# Editing a nanobody against acyl carrier protein AcpXL

The target is the acyl carrier protein AcpXL from Gammaproteobacteria: MTTLERLQALLVKHNQVTHGDLVPAASLEALGLDSMDTIDLLFNIEDEFNITVPRDQAPLKTLQDVVDYIDRLVSEQHVQPAIEERGP

The starting nanobody, numbered sequentially along its chain: QVQLVETGGGLVQAGGSLRLSCATSGFTSDDPIRGWYRQAPGKERELVASIRTDGRTEYADSVKGRFTISRDNAKNTISLEMNSLKPDDTAVYYCNIRPGRRGRGDNWGQGTQVTVSS

A model of the two together, with the target as the first chain:
């Protein structure tokens, strides 16, 4: 399953959003997520992808922005626990 | 039907402290997340603190380090400890819960007024 597909499943399950509305360019605000929904989604993402999201978050506006951020964090955090996981 | 009753507001001098409490009934077990919002006159309601069932918390930057949210599942309450209060914290404070799959979050109480004088 792609990162987008997994994220869409979380949103459908937890936020009563129609799957057809979850296109990559979709605005998170326009999907009807308030601040508490967004925080809940953040924790669901951490649990689903087994990652830690830094609390110094950049503002994320679209579903694709979230996908890109998740993919980056997965890449950085799921490299084997060896010294070389530190990138340049 | 979920009922939310906020208490603990009042008038306090800048630098003072207040402890808000929210009694909940209805869907109070296993809700995924609860929070405190505030609404100042002419402004939109904003989330200031949230706490999950597992105890993880988040705070708005404007209150971080000054406010502490907690929950007591045995008493079906959530609380907001507010320290180092500022005039900008003046607002009506509301608690809210996110009932699982029902998800709308339209259950708002009357709120409790917090007024911070300089």
């Amino acid at each position: 399953m792609t990162t987008l597909e997994r994220l869409q499943a979380l949103l459908v399950k937890h936020n009563q959003v129609t799957h057809g509305d979850l296109v990559p360019a979709a605005s998170l605000e326009a999907l009807g997520l308030d601040s508490m929904d967004t925080i809940d989604l953040l924790f669901n993402i951490e649990d689903e992808f087994n990652i830690t999201v830094p609390r110094d978050q950049a503002p994320l506006k679209t579903l694709q922005d979230v996908v890109d951020y998740i993919d980056r964090l997965v890449s950085e955090q799921h490299v084997q626990p060896a010294i070389e996981e530190r990138g340049p | 039907q979920v009922q939310l009753v906020e208490t603990g507001g009042g008038l306090v001098q800048a630098g003072g402290s207040l402890r808000l409490s929210c009694a909940t009934s209805g869907f109070t077990s296993d809700d995924p997340i609860r929070g405190w919002y505030r609404q100042a006159p002419g402004k939109e309601r904003e989330l200031v603190a949230s706490i999950r069932t597992d105890g993880r918390t988040e705070y708005a930057d404007s209150v971080k380090g000054r406010f502490t949210i907690s929950r007591d599942n045995a008493k079906n309450t959530i609380s907001l400890e507010m320290n180092s209060l500022k005039p900008d914290d003046t607002a009506v404070y509301y608690c809210n819960i996110r009932p699982g799959r029902r998800g709308r979050g339209d259950n708002w109480g009357q709120g409790t007024q917090v007024t911070v004088s300089s």

All structures and binding effects here are computed rather than measured, and may not hold in the lab.

## Step 1: T57Y

The binder's T57, in CDR2, has no reliable contacts, since the starting design cannot be placed with confidence. T57Y: keep or toss, binding-wise?

Keep; predicted binding improves, and this becomes the current lead. A pose emerges with Y57 grazing the target's F43, though so light a touch hardly explains the gain.

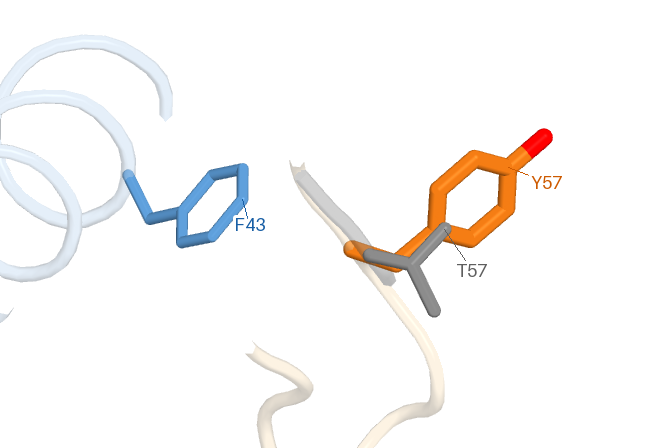
T57Y beside the target's F43, with the old side chain gray, the new one orange and target residues blue. Only one of the repeated predictions is pictured each time, with dashes for its possible hydrogen bonds; the description keeps to bonds found in a majority of the models.

## Step 2: R52Y/E58A/R98N

In CDR2, R52 forms a salt bridge with the target's D40, rests against F43 and hydrogen-bonds to N44, while E58 meets the target's I39 and pairs with R55. In CDR3, R98 bridges to the target's D34 and D37 and lies against M36. Is predicted binding better after R52Y/E58A/R98N, or not?

Not. It's far worse, with no dependable pose. Removing so much charge pairing at once may be too costly, but no single edit can be blamed.

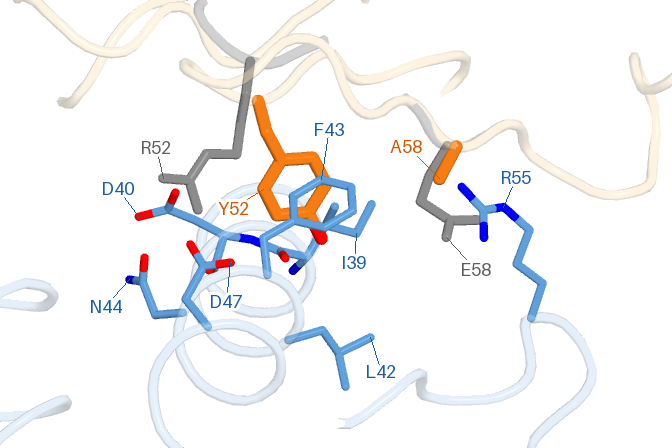
R52Y/E58A overlaid on the earlier pose, near the target's I39, D40, F43, N44 and R55.

## Step 3: I33Q/R34F/G35D/P99K

In CDR1, I33 nestles against the target's M36, I39, D40 and F43, and R34 and G35 brush M36. CDR3's P99 skims the target's H14. What does I33Q/R34F/G35D/P99K do to recognition of the target?

Predicted recognition suffers badly, and the pose becomes uncertain. A polar glutamine on that largely greasy patch is one plausible cause among the four edits.

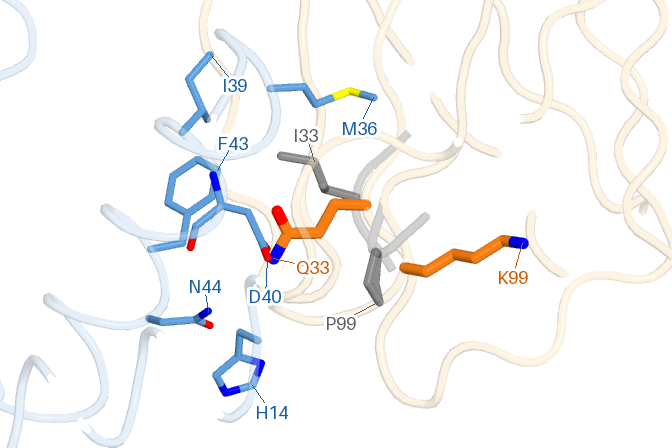
I33Q and P99K overlaid on the earlier pose, near the target's H14, M36, I39, D40 and F43.

## Step 4: Y57W/N96L/R102H

The binder's Y57 grazes the target's F43. In CDR3, N96 lightly touches the target's M36 and R102 leans on Q16. Does Y57W/N96L/R102H improve predicted binding?

No, it makes it much worse, leaving no credible pose. These modest contacts do not reveal which edit is responsible.

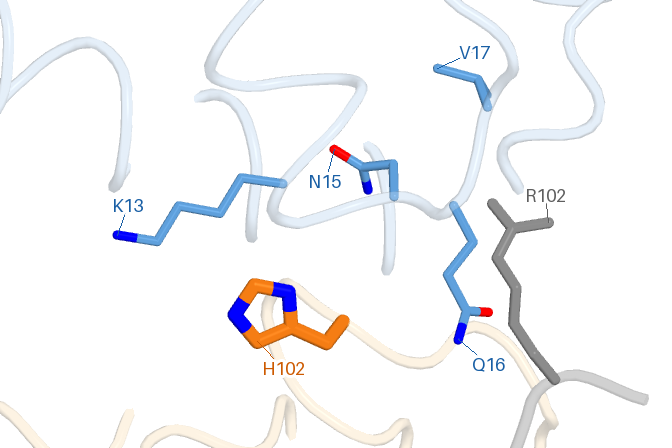
R102H overlaid on the earlier pose, near the target's K13, N15, Q16 and V17.

## Step 5: R34E/E58M/R98K/G100I

The binder's R34 brushes the target's M36, and E58 meets I39 and pairs with R55. The binder's R98 contacts the target's D34, M36 and D37, and G100 skims Q16. Should R34E/E58M/R98K/G100I be considered a downgrade from the current lead?

No, it is a predicted upgrade, and all four edits carry forward. M58 lies against the target's I39, F43 and R55, while K98 keeps M36 and the D37 salt bridge. E34 still brushes M36, and I100 has no lasting contact. The binder's R56 gains a hydrogen bond to the target's F43 backbone, and N96 settles against M36. Methionine may suit the hydrophobic surface better than glutamate, though the credit belongs to the set.

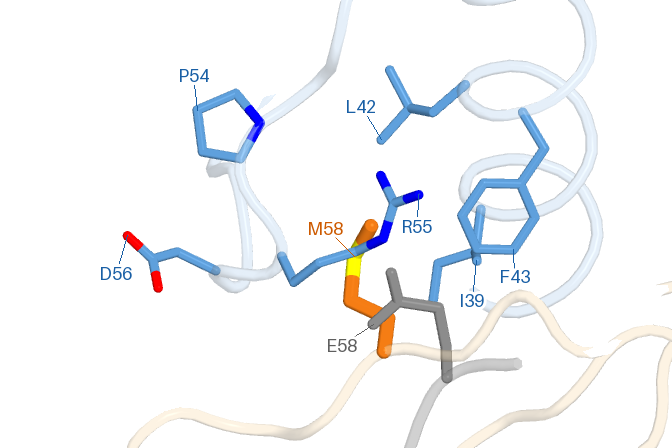
E58M among the target's I39, L42, F43 and R55.

## Step 6: I33L

The binder's I33 sits against the target's M36, I39, D40 and F43. I33L: keep or toss?

Keep; modelled binding improves, giving a new lead. L33 has the same partners, but the binder's K98 now reaches the target's D40 and hydrogen-bonds to N15 and the H14 backbone. M58 slips off the target's F43. Leucine branches farther from the backbone than isoleucine, which may let the surfaces settle together better.

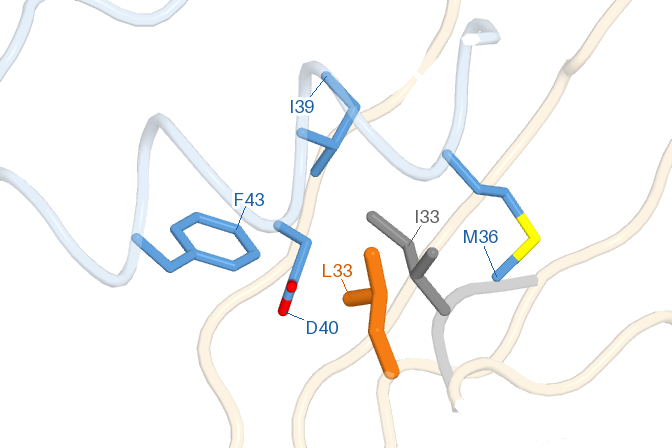
I33L with the target's M36, I39, D40 and F43.

## Step 7: R101N

R101, in CDR3, has no persistent contact with the target. Is binding expected to be better after R101N, or not?

Not. It's far worse. N101 grazes the target's Q16, and the binder's K98 gains D34 and M36 but loses the H14 backbone bond, which R102 picks up. L33 leaves the target's I39 and F43. The edit seems to act indirectly, shifting how the binder sits.

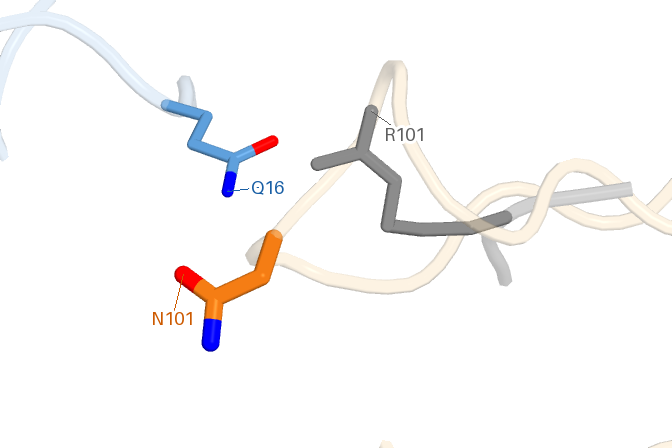
R101N near the target's Q16, with the old binder laid onto the new pose.

## Step 8: R56M/N96L/I97F/R104Y

CDR2's R56 rests on the target's F43, hydrogen-bonds to its backbone and forms salt bridges with E46 and D47. In CDR3, N96 presses on the target's M36, I97 brushes it, and R104 has no stable partner. How does R56M/N96L/I97F/R104Y affect recognition?

Computed recognition suffers severely, with no trustworthy pose. Methionine cannot reproduce R56's polar bonds, a likely cost, although the other edits may contribute.

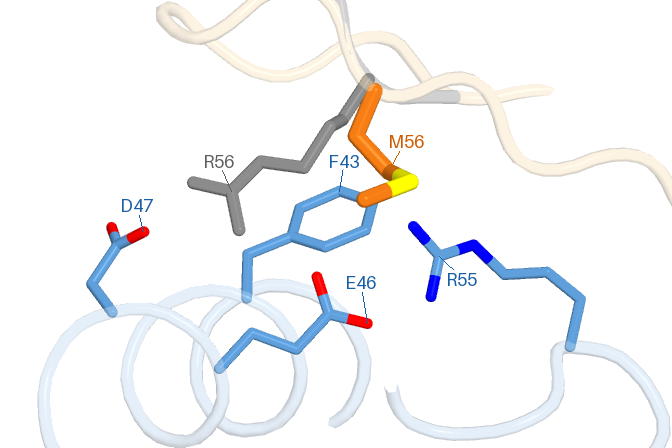
R56M overlaid on the earlier pose, near the target's F43, E46 and D47.

## Step 9: K98D

The binder's K98 hydrogen-bonds to the target's N15 and H14 backbone, lies against D40 and forms a salt bridge with D37. Does K98D improve binding?

No, it is predicted to make binding much worse. D98 loses those bonds and puts a negative charge near the target's D40, where repulsion probably adds to the damage.

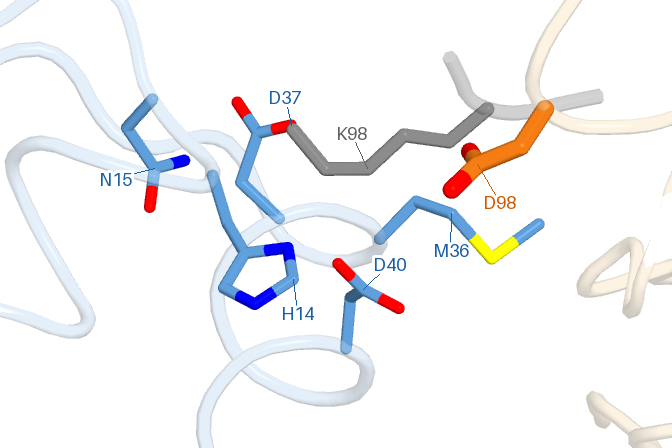
K98D with the target's H14, N15, M36, D37 and D40.

## Step 10: L33R

The binder's L33 covers the target's M36, I39, D40 and F43. Is L33R a downgrade from the current lead?

Yes, a steep predicted downgrade, and the binder can no longer be placed reliably. Despite the target's nearby D40, this spot appears to favor a compact hydrophobic side chain over a long, charged one.

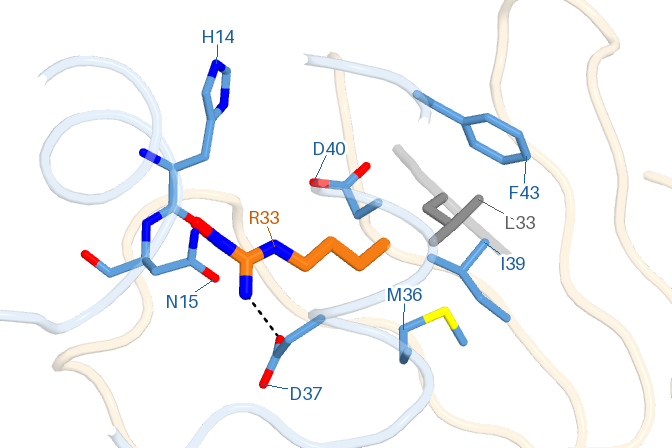
L33R near the target's M36, D37, I39, D40 and F43.

## Step 11: K98W

The binder's K98 links the target's H14 and N15 with the acidic D37 and D40. K98W: keep or toss, binding-wise?

Toss; predicted binding worsens greatly. W98 lies against the target's M36, D37 and D40 without the salt bridge or hydrogen bonds. Bulk seems a poor substitute for positive charge here.

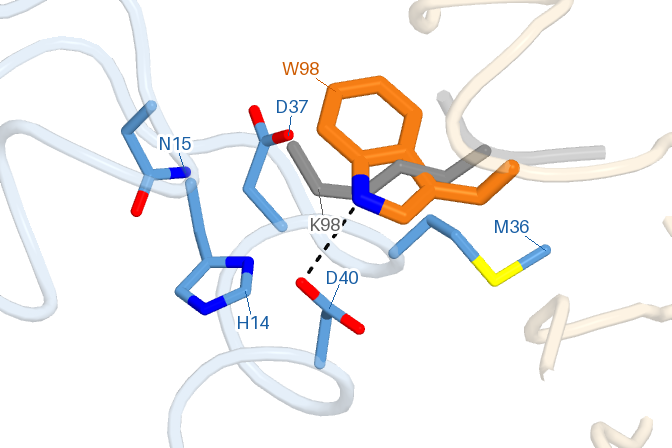
K98W with the target's H14, N15, M36, D37 and D40.

## Step 12: L33R/G35M/K98R/R104S

The binder's L33 covers the target's M36, I39, D40 and F43, and G35 grazes M36. The binder's K98 bonds to the target's H14, N15 and D37, while R104 has no regular contact. Is modelled binding better after L33R/G35M/K98R/R104S, or not?

Not. It's much worse, with no clear pose. L33R did this alone, so the result says little about the other edits.

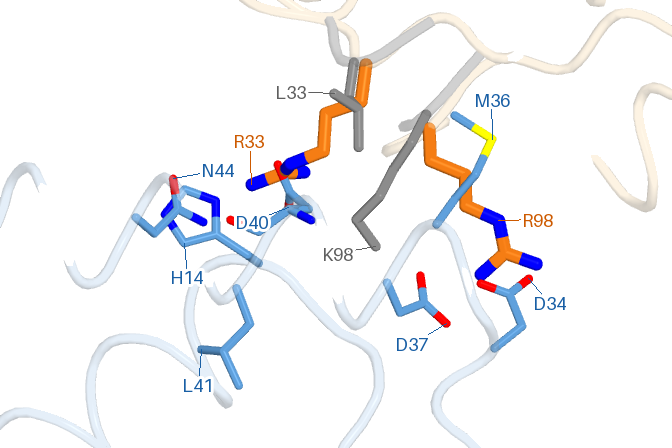
K98R and L33R overlaid on the earlier pose, near the target's H14, D34, M36, D37 and D40.

## Step 13: P32Y

CDR1's P32 makes no lasting target contact. What effect does P32Y have on recognition?

Predicted recognition suffers. Y32 finds no partner either. The binder's M58 regains the target's F43, but L33 loses I39 and F43, and K98 loses the H14 bond. Proline's rigidity may help hold neighboring L33 in place.

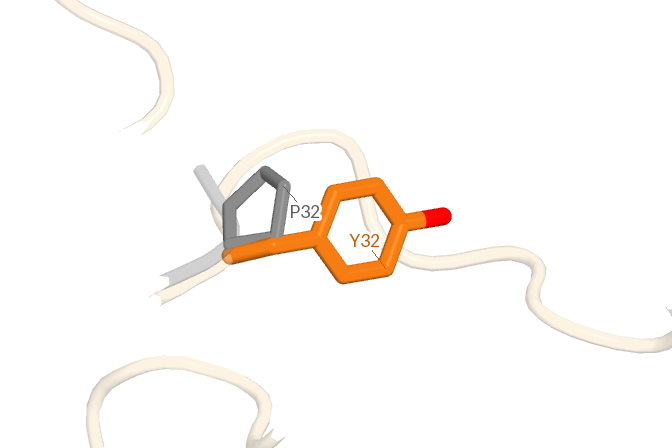
P32Y with the old binder laid onto the new pose and no target residue close enough to draw.

## Step 14: R101G

The binder's R101 has no steady partner on the target. Does R101G improve predicted binding?

No, it makes it worse. G101 skims the target's H14 and Q16, while the binder's M58 gains F43 and K98 gains M36. These contacts do not explain the decline. Since asparagine also fared poorly, arginine may support the loop's shape or offer long-range attraction to this acidic target.

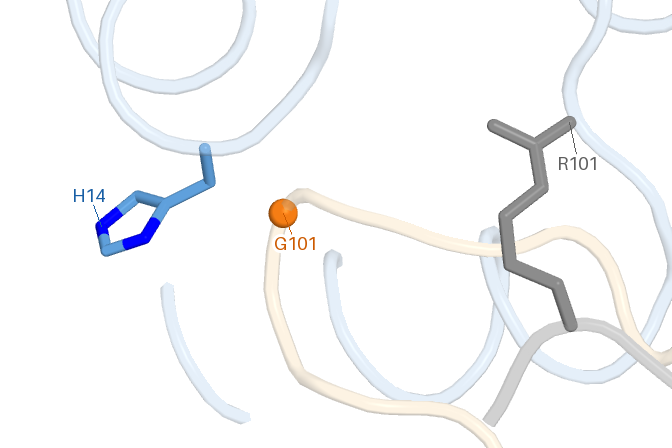
R101G near the target's H14, with the old binder laid onto the new pose.

## Step 15: R52F

The binder's R52 pairs with the target's D40, rests against F43 and hydrogen-bonds to N44. Should R52F count as a downgrade?

Yes, a large one in the prediction, leaving no convincing pose. A bulky, wholly nonpolar ring may fit badly beside the target's polar D40 and N44.

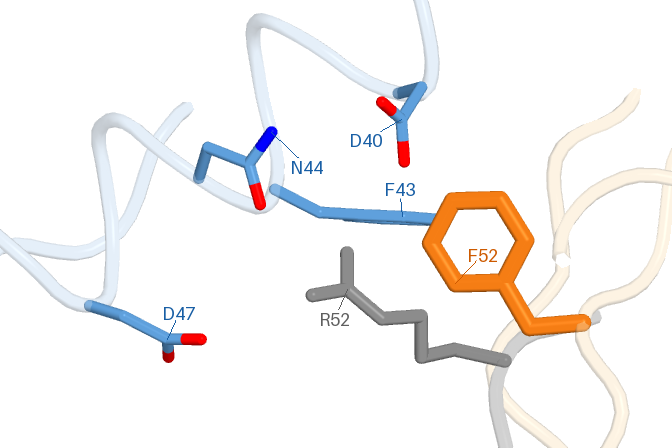
R52F near the target's D40, F43, N44 and D47.

## Step 16: T53S/R101G/D106S

Neither CDR2's T53 nor CDR3's R101 and D106 touch the target consistently. T53S/R101G/D106S: keep or toss?

Toss; computed binding worsens sharply. The new residues make no steady contacts either. The binder's L33 loses the target's I39 and F43, and K98 gives up the H14 bond while gaining D34 and M36. R101G alone cost less, suggesting that one or both serines add to the harm.

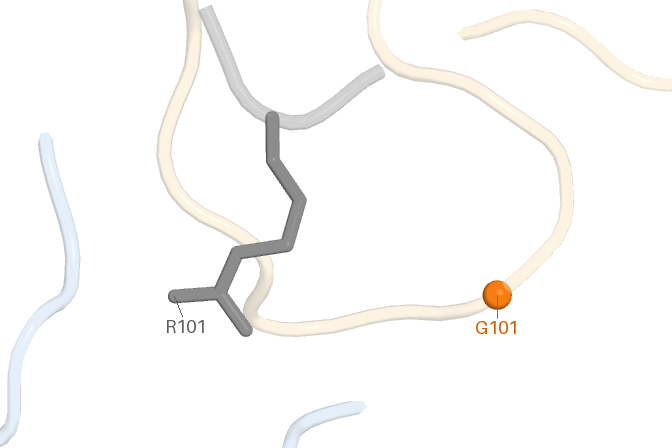
R101G with the old binder laid onto the new pose and no target residue within drawing range.

## Step 17: D31N/R52H/P99A

The binder's R52 engages the target's D40, F43 and N44, while CDR1's D31 and CDR3's P99 have no stable contacts. Is predicted binding better after D31N/R52H/P99A, or not?

Better, yes, and this becomes the current lead. H52 keeps only the target's F43, so the D40 salt bridge is dispensable in this combination. A99 brushes the target's H14, N31 stays free, and the binder's M58 and K98 regain F43 and M36, respectively. Histidine, smaller and more polar than phenylalanine, may fit more comfortably, but no edit's contribution is isolated.

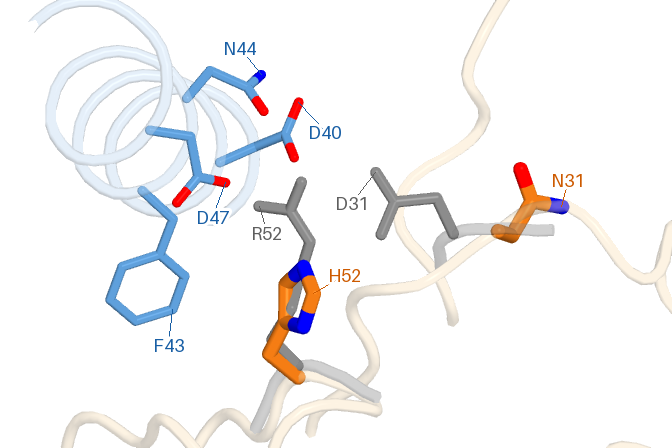
R52H and D31N, with the target's D40, F43, N44 and D47.

## Step 18: G35A/R56K/M58Q/N96Y

The binder's G35 and N96 graze the target's M36. R56 bonds to the target's F43 backbone, E46 and D47, and M58 lies against I39, F43 and R55. How does G35A/R56K/M58Q/N96Y change recognition?

Modelled recognition suffers heavily, and the pose is lost. Lysine may not span arginine's partners, glutamine is less hydrophobic than methionine, and the larger residues may crowd the target's M36. These possibilities cannot be separated.

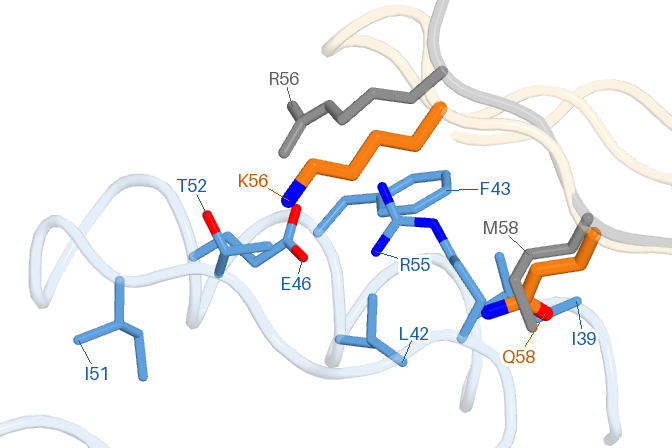
M58Q and R56K overlaid on the earlier pose, near the target's I39, F43, E46 and R55.

## What does this target want from a binder?

The best design is the lead from step 17, carrying D31N/I33L/R34E/R52H/T57Y/E58M/R98K/P99A/G100I. It is predicted to bind far better than the start, with moderate confidence in its interface.

Its sequence: QVQLVETGGGLVQAGGSLRLSCATSGFTSDNPLEGWYRQAPGKERELVASIHTDGRYMYADSVKGRFTISRDNAKNTISLEMNSLKPDDTAVYYCNIKAIRRGRGDNWGQGTQVTVSS

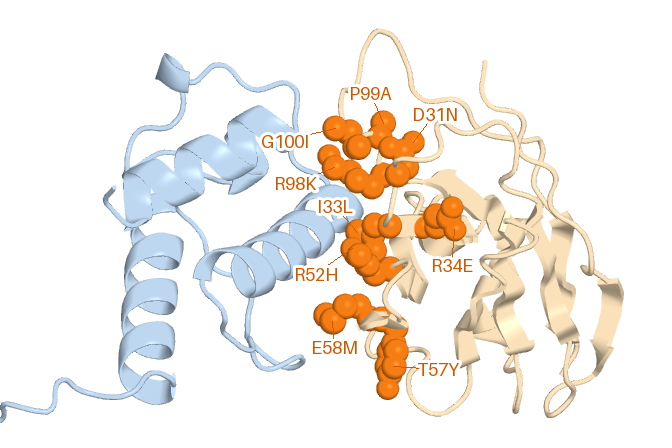
The final complex, with the target pale blue, the binder pale orange and side chains that differ from the start as orange spheres.

The predictions favor covering the target's helical M36, I39 and F43 with well-fitted, mostly hydrophobic side chains. Leucine at binder position 33 is the best-supported choice. M58 and H52 help cover F43, though each arrived alongside other edits. The framework's Y37 and L47 meet the target's M36, and L47 also reaches S35.

Around that patch, the predictions favor positive charges. The binder's K98 pairs with the target's D37 and hydrogen-bonds into the H14–N15 region, while R56 ties together E46, D47 and the F43 backbone. The binder's D54 remains near the target's D47, a possible repulsion left untested.

They disfavor arginine at binder position 33, phenylalanine at 52, and aspartate or tryptophan at 98. They also favor keeping P32 and R101, whose replacement lowers predicted binding even though neither holds a steady contact with the target.